Redesigning a nanobody against an excisionase-family DNA binding domain

The target is an excisionase-family DNA binding domain from Bacteroidales.

Target sequence: MGIQELLNSNRNVSITISAIELKEFANILIDEAVARFTPHEETYLTVFQASKRLGVDRSTLWRWDKENYLKTIKIGSKVRYRLSDIEKILEGQA

Starting nanobody, numbered sequentially along the chain: EVQLVESGGGVVQPGGSLRLSCVASRITFKSRPMAWYRQTPGNQRDWLATIYRGGRAAYADSVKGRFTVSRDNAKNTVYLQMNSLRPEDTALYYCRDVTYDYWGQGTLVTVSS

Co-folded model of the target and the binder:
Amino acid sequence: MGIQELLNSNRNVSITISAIELKEFANILIDEAVARFTPHEETYLTVFQASKRLGVDRSTLWRWDKENYLKTIKIGSKVRYRLSDIEKILEGQA
Amino acid sequence: EVQLVESGGGVVQPGGSLRLSCVASRITFKSRPMAWYRQTPGNQRDWLATIYRGGRAAYADSVKGRFTVSRDNAKNTVYLQMNSLRPEDTALYYCRDVTYDYWGQGTLVTVSS
């Protein structure tokens, strides 16, 4: 029985999942909700946020900018990264 | 509930090679970027390498050319191949689930004659 069938049954159900699986599912729902309620505008990340999300150090980010692999942008005097560019790397797209 | 278990550490001579493994149990909904770090006593953990969902990898300058990270998604395992080992590579090596910030307990690598 699939999840959709359970939801349509209007019955109380219990499922067993690990805390990690629940955390991952919650993060997916949060990401979808943010996209739904946020206008289609770009999100910009600081160097620290990009480093943390990509799991690399700052020297790697600097090298990727020089290689045009992950380019920086400037907003005023500040260096930023487009979240959409970062997401392409996370998904494994070139 | 989720466990990251590193293995493959040991004692090797300088110039030697070692392959570390990190097995994840209680699997996530999707493959996530996985990273390797190392730590010496009294210091913060140093980033070494990250491997992304599609198999592309990034390396810290200190290990580029000597270390290779790879993954086997069917076995839910990430590997770190370490070549041309030096005494300064002696450390406790950790794998990390970058997205959810989960860490293993580490595997000890000692490079000495």
């Amino acid at each position: 029985m699939g999840i959709q069938e359970l939801l349509n049954s209007n019955r109380n159900v219990s499922i067993t999942i690990s805390a990690i699986e629940l955390k991952e599912f919650a993060n997916i729902l949060i990401d979808e909700a943010v996209a739904r309620f946020t206008p289609h505008e770009e999100t910009y990340l600081t160097v620290f946020q990009a480093s943390k999300r990509l799991g690399v150090d700052r020297s790697t980010l600097w090298r990727w900018d020089k290689e045009n692999y992950l380019k920086t942008i400037k907003i005023g005097s500040k260096v930023r990264y487009r979240l959409s560019d970062i997401e392409k790397i996370l998904e494994g797209q070139a | 509930e989720v466990q990251l278990v590193e293995s493959g550490g040991g004692v090797v001579q300088p110039g030697g090679s070692l392959r570390l493994s990190c097995v994840a149990s209680r699997i996530t909904f999707k493959s996530r970027p996985m990273a390797w770090y190392r730590q010496t006593p009294g210091n913060q953990r140093d980033w070494l390498a990250t491997i992304y969902r599609g198999g592309r990898a990034a390396y810290a300058d200190s290990v580029k050319g000597r270390f290779t990270v790879s993954r086997d998604n069917a076995k839910n395992t990430v590997y770190l191949q370490m070549n041309s080992l030096r005494p300064e590579d002696t450390a406790l090596y950790y794998c990390r689930d970058v997205t959810y910030d989960y860490w293993g307990q580490g595997t000890l690598v000692t490079v000495s004659s």

The structures here are computed models, so every effect on binding is a prediction and not a measurement.

When Y59L is introduced into the starting nanobody, predicted binding to the target improves. Position 59 lies in CDR2, where the tyrosine residue hydrogen-bonds to target R63 through its backbone. With leucine that bond drops out of the model, leaving only a light touch on target T60 and R63, and the binder's framework W47 also comes away from T60. Lost contacts hardly explain a gain, though the aromatic ring is evidently dispensable here. The Y59L design becomes the parent sequence.

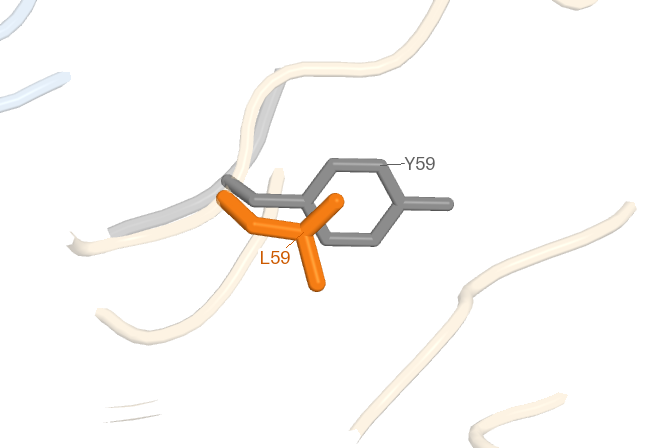
Y59L, with no target residue near enough to draw; in the close-ups the old side chain is gray, the new one orange and target residues blue. The close-ups each come from a single predicted structure, whose polar contacts are dashed; the text follows the consensus of the predictions, so the two can differ.

The modelled interaction with the target benefits when R56H and A58G are made together, both in CDR2. Binder R56 lies against target Y69 and hydrogen-bonds to it. Histidine does the same and also rests against target W64, which the methyl group of binder A58 used to contact. G58 only brushes W64 and T60, while the binder's framework K64 gains contact with target R63. My reading is that a compact, polar ring suits these two target aromatics and that glycine makes room beside it, but I cannot divide the credit between the changes. Both are carried forward.

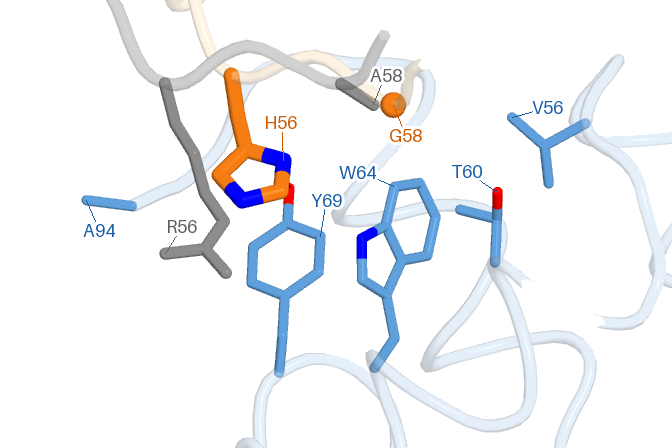
R56H and A58G, shown with target V56, T60, W64, Y69 and A94.

Y52R with R53Y leaves the nanobody a far weaker binder in the prediction, and the complex can no longer be modelled reliably. In the parent sequence, Y52 of CDR2 sits among target L54, W64, I89 and L90 and hydrogen-bonds to the L54 backbone, while binder R53 lies against target E91. The swap would put a positive charge into a hydrophobic patch and take one away from beside a glutamate. Either could be costly, and the parent sequence stays as it is.

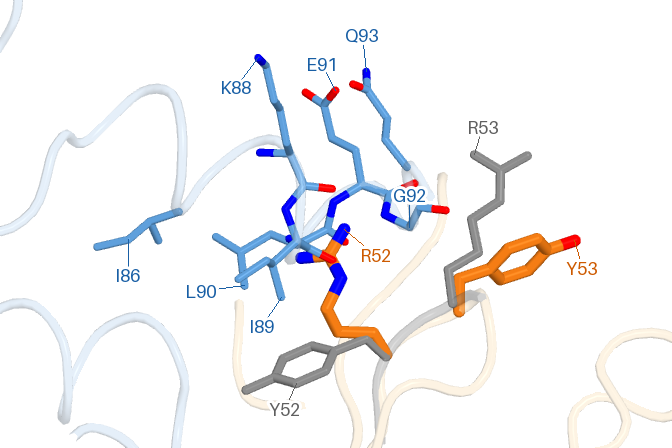
Y52R and R53Y laid onto the earlier design's pose, with target residues including I89, L90, E91 and G92.

Introduce R26L and T50D and what you get is a steep decline in predicted binding, with no dependable placement on the target. Binder R26, in CDR1, has no consistent contact to lose. T50, in CDR2, hydrogen-bonds to the backbone of target G55, so I suspect that change more. Aspartate has no hydroxyl to donate a hydrogen bond, and its charge would be expensive to bury against this uncharged stretch of the target. Neither change is kept.

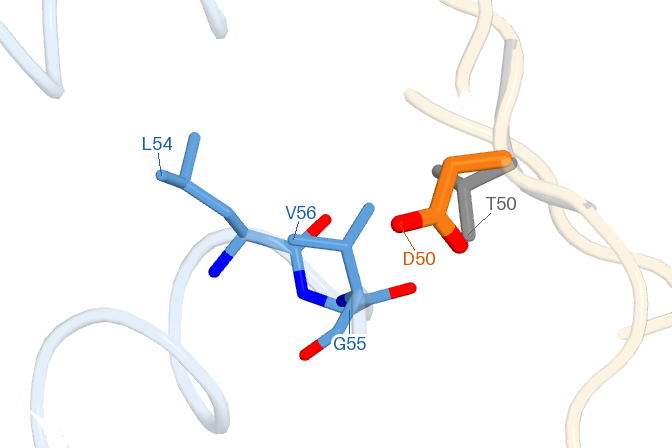
T50D laid onto the earlier design's pose, beside target L54, G55 and V56.

Combining F29I and L59W is predicted to hurt binding badly, and the model settles on no convincing complex. Binder F29, in CDR1, makes no regular contact with the target, though a phenylalanine there often supports the loop from within. In the current parent sequence, L59 has regained the backbone hydrogen bond to target R63. Tryptophan offers the same backbone, so any harm from it would presumably come from its bulk. I cannot separate that from a disturbed CDR1, and both changes are dropped.

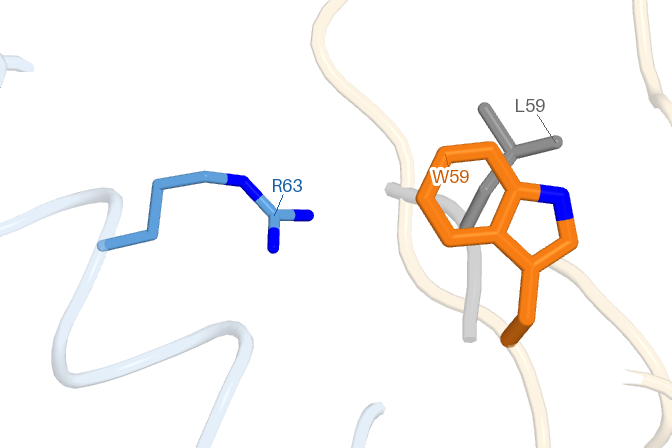
L59W, shown with target R63.

In silico, Y52V together with L59I should raise affinity for the target by a large margin. Binder V52 gives up the tyrosine's hydrogen bond to the target L54 backbone and its contacts with L54 and L90, and nestles against W64, Y69 and I89. I59 loses the backbone bond to target R63 and just grazes D57 and T60.

The whole binder also shifts. Its P33 now meets target I89, T50 meets target V56, and R53 leaves target E91 to hydrogen-bond with the G92 backbone. The salt bridge from binder D61 to target R63 goes, as does binder K64's packing against that arginine. A smaller side chain at 52 plausibly lets the surrounding loops settle better onto the hydrophobic patch, although the gain belongs to the pair of changes. This design is the new parent sequence.

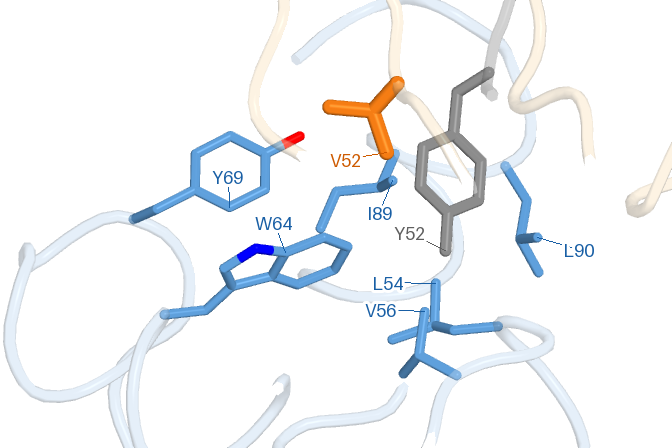
Y52V, shown with target L54, V56, W64, Y69, I89 and L90.

When I59Q and T99V are introduced into this parent sequence, computed binding declines sharply. Q59 stays at the fringe of the interface, as isoleucine does. The clearer difference is in CDR3, where binder T99 rests against target L90 and hydrogen-bonds to its backbone. Valine has nearly the same shape but no hydroxyl, and it makes no such bond and scarcely reaches L90. Binder P33 also loses target I89, and V98 moves from target L54 to G55. This suggests that the threonine helps anchor the arrangement, though the glutamine may share the blame. The design is set aside.

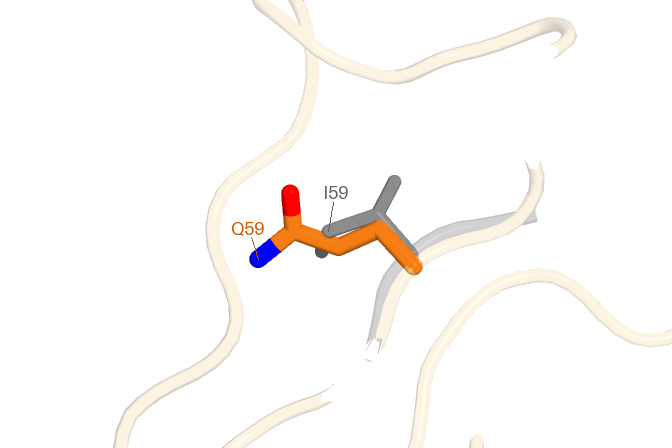
I59Q, with no target residue close enough to be drawn.

The predicted interaction between the target and the variant carrying G54S and T99D suffers. Binder G54, in CDR2, has no lasting contact, and serine adds a hydrogen bond to target Y69. Meanwhile D99 loses the bond to the target L90 backbone and most of the contact with that residue, as one might expect of a carboxylate beside a leucine. Again P33 lets go of target I89 and V98 slides from target L54 to G55, and binder H56 loses the hydrogen bond it makes to target E67 in the parent sequence. The new serine bond apparently does not cover these losses, and neither change is retained.

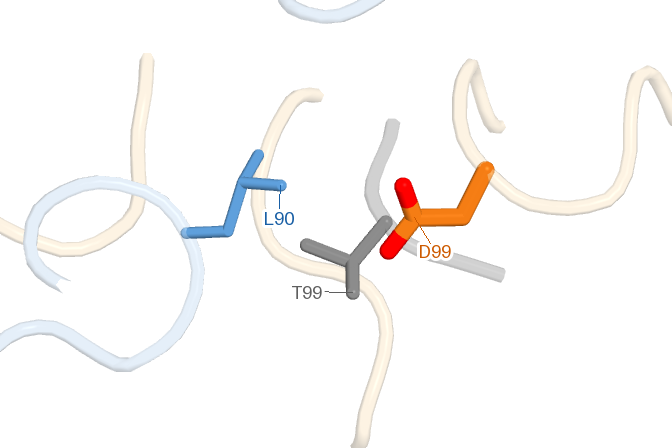
T99D, shown with target L90.

P33L with H56L leaves a much weaker predicted binder, whose position on the target is uncertain. Proline 33, in CDR1, fits against target I89 and L90, and leucine there would be larger and would free the backbone. Binder H56 combines contact with target W64 and Y69 with its hydrogen bond to E67. Leucine could supply hydrophobic surface, but neither the flat ring nor the bond. With plausible losses at both sites I cannot single one out, and the parent sequence stands.

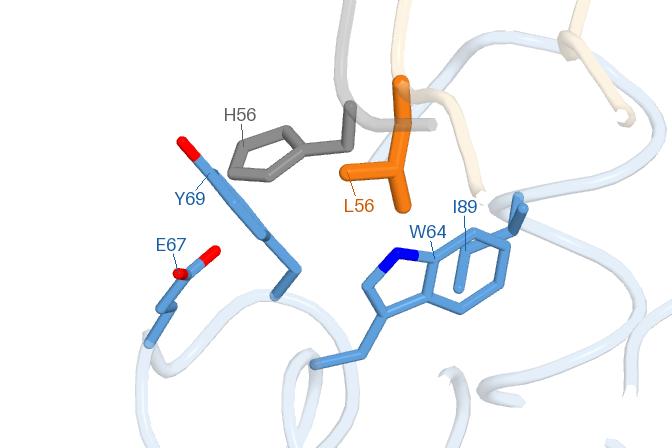
H56L, shown with target W64, E67, Y69 and I89.

Introduce H56M and G58D and the result is a large drop in expected binding, without a trustworthy model of the complex. Methionine, like leucine, cannot replace the histidine's hydrogen bond to target E67. Binder G58 passes close over target T60, R63 and W64, touching them only lightly. An aspartate might seem a good partner for R63, but it would have to fit a charged side chain where the parent sequence has none. Crowding, the loss of histidine or both could be responsible, and the pair is discarded.

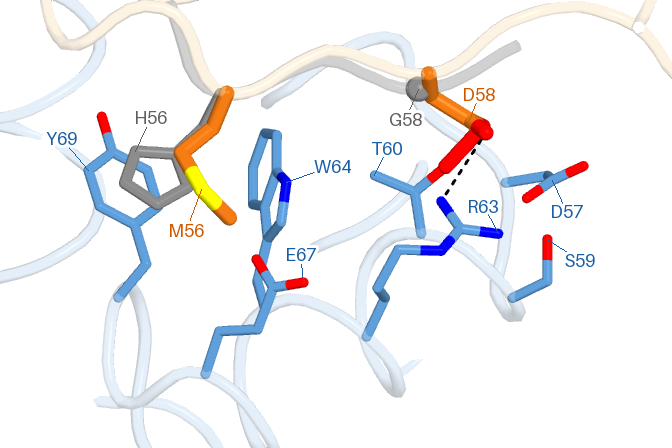
H56M and G58D, shown with target residues including D57, T60, R63, W64, E67 and Y69.

The double change R32Y and T99S hurts predicted binding. Binder R32, in CDR1, skims target L90, E91 and G92, while tyrosine skims only L90. S99 keeps a hydroxyl yet holds no consistent contact with the target, which hints that threonine's methyl group helps seat the residue against L90. Binder R53 picks up a hydrogen bond to the target E91 backbone, but P33 loses target I89, and V52 loses W64 and Y69. The hydrophobic centre seems to loosen, and these changes are left behind.

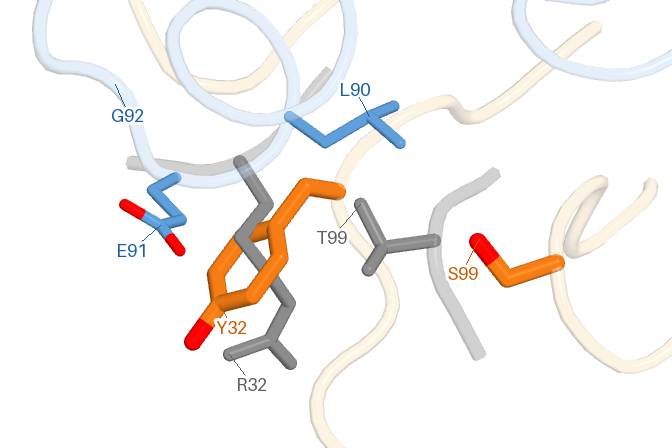
R32Y and T99S, shown with target L90, E91 and G92.

In silico, A57N with G58P should lower affinity for the target greatly, and no credible binding orientation emerges. In the parent sequence, binder A57 hydrogen-bonds through its backbone to target R63 and W64. Asparagine could in principle do likewise, but proline next door would restrict the backbone, remove an amide hydrogen and add a ring where G58 approaches the target helix. A distorted or crowded CDR2 is a reasonable guess, though this design alone cannot say which change matters. Neither is adopted.

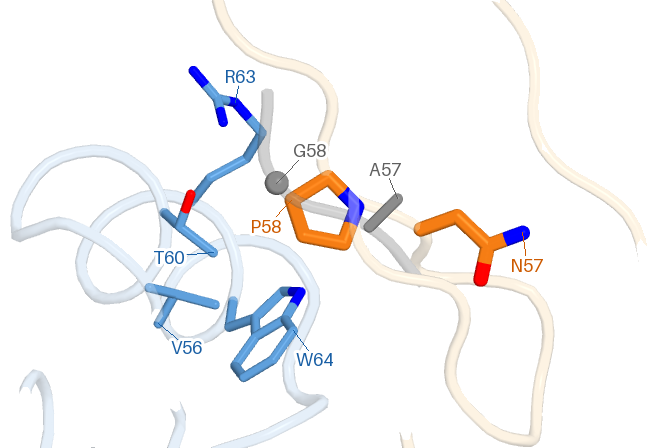
A57N and G58P laid onto the earlier design's pose, with target V56, T60, R63 and W64.

When P33V alone is introduced into the parent sequence, modelled binding to the target declines. Valine contacts target I89 and L90 just as proline does, so the contacts do not account for the difference. Proline's hold on the shape of CDR1 may matter as much as its hydrophobic surface, which would also fit the earlier design containing P33L. Proline stays.

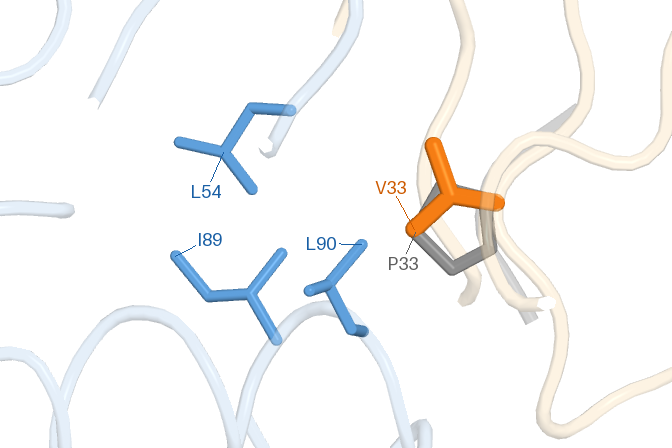
P33V, shown with target L54, I89 and L90.

The interaction between the target and the R32T variant is predicted to suffer. The arginine only skirts target L90, E91 and G92, and threonine has no regular contact at all, yet the effects spread further. Binder V52 loses target W64 and Y69, P33 trades target I89 for L54, and R53 gains a bond to the target E91 backbone. Much the same happens in the design containing R32Y. I infer that R32 helps orient the binder, perhaps through attraction to E91, despite making so little direct contact. The arginine is kept.

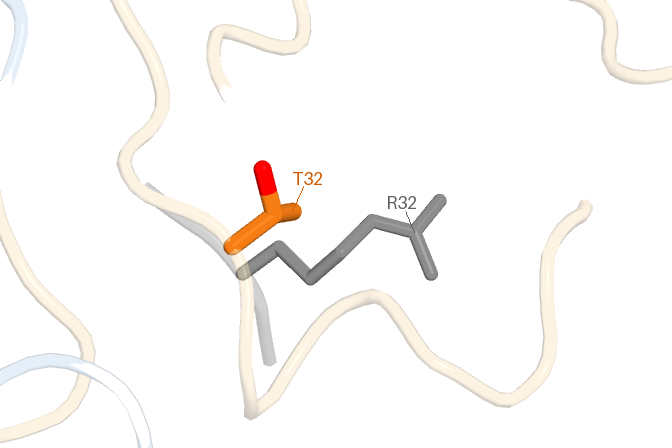
R32T, with the old binder laid onto the new pose and no target residue near enough to draw.

P33L paired with V52F leaves the nanobody a far poorer binder by prediction, with no well-defined complex. Both changes enlarge residues that meet target I89, since P33 lies against I89 and L90, and V52 against W64, Y69 and I89. They may simply overfill the space. An aromatic ring is not excluded at 52, because tyrosine is accommodated in the earlier pose, and P33L has already appeared in another design that fares very poorly, so phenylalanine cannot be blamed alone. The parent sequence is unchanged.

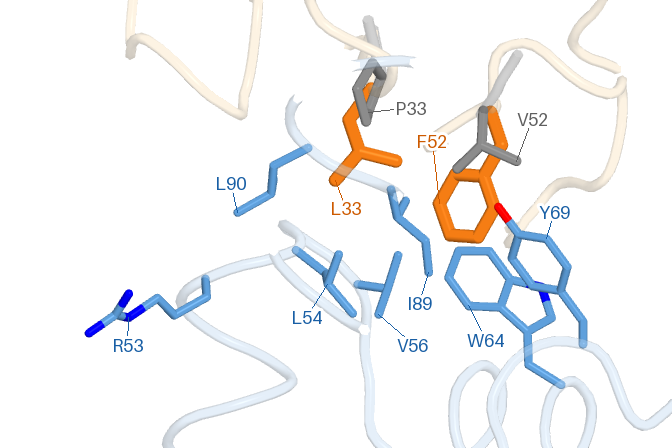
P33L and V52F laid onto the earlier design's pose, with target residues including L54, W64, Y69, I89 and L90.

Introduce G58P by itself and you get a severe decline in predicted binding, and again the binder cannot be placed with any assurance. Proline is therefore enough to do the damage without A57N. Glycine's slight contacts with target T60, R63 and W64 probably reflect a close approach with little room to spare, and a rigid ring could also disturb the backbone bonds of neighbouring binder A57. Glycine remains.

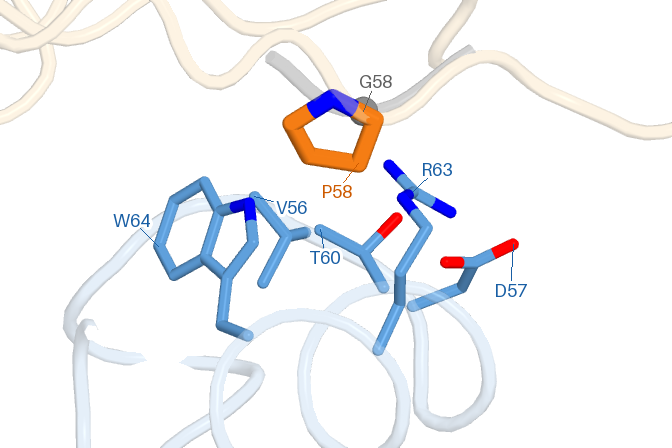
G58P laid onto the earlier design's pose, with target V56, D57, T60, R63 and W64.

The best design overall is the one reached with Y52V and L59I. It differs from the start by Y52V, R56H, A58G and Y59I, all in CDR2, and it is predicted to bind far better, with a confidently modelled interface.

Its sequence is: EVQLVESGGGVVQPGGSLRLSCVASRITFKSRPMAWYRQTPGNQRDWLATIVRGGHAGIADSVKGRFTVSRDNAKNTVYLQMNSLRPEDTALYYCRDVTYDYWGQGTLVTVSS

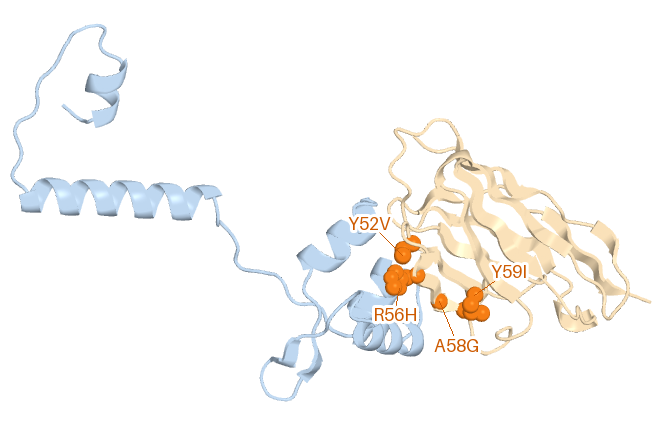
The whole final complex, with the target pale blue, the binder pale orange and the side chains that differ from the start as orange spheres.

What the predictions favor against this target is a close fit to the hydrophobic surface formed by its L54, W64, Y69, I89 and L90. The binder covers it with compact side chains: proline at 33, valine at 52, and V98 against target L54. Histidine suits binder position 56, lying against the target's aromatics while hydrogen-bonding to E67. Glycine suits 58, and a branched aliphatic residue suits 59, although it contacts little.

Around that centre, the favored hydrogen bonds go largely to the target's backbone, from binder W47 and T50 to G55, from R53 to G92 and from T99 to L90, while the backbone of binder A57 bonds to target R63 and W64. Threonine appears to suit 99 by offering both a hydroxyl and a methyl group, and arginine is worth keeping at 32. The starting salt bridges to target R63 and E91 look dispensable, and the best design even tolerates binder D61 near target D57 and binder K64 near target R63.

The clearest things to avoid, each predicted to weaken binding on its own, are proline at binder position 58, valine at 33 and threonine at 32. On the less certain evidence of paired changes, the predictions also discourage new charges at 50, 52, 58 or 99, extra bulk at 33 and 52, tryptophan or glutamine at 59, and a purely hydrophobic residue at 56.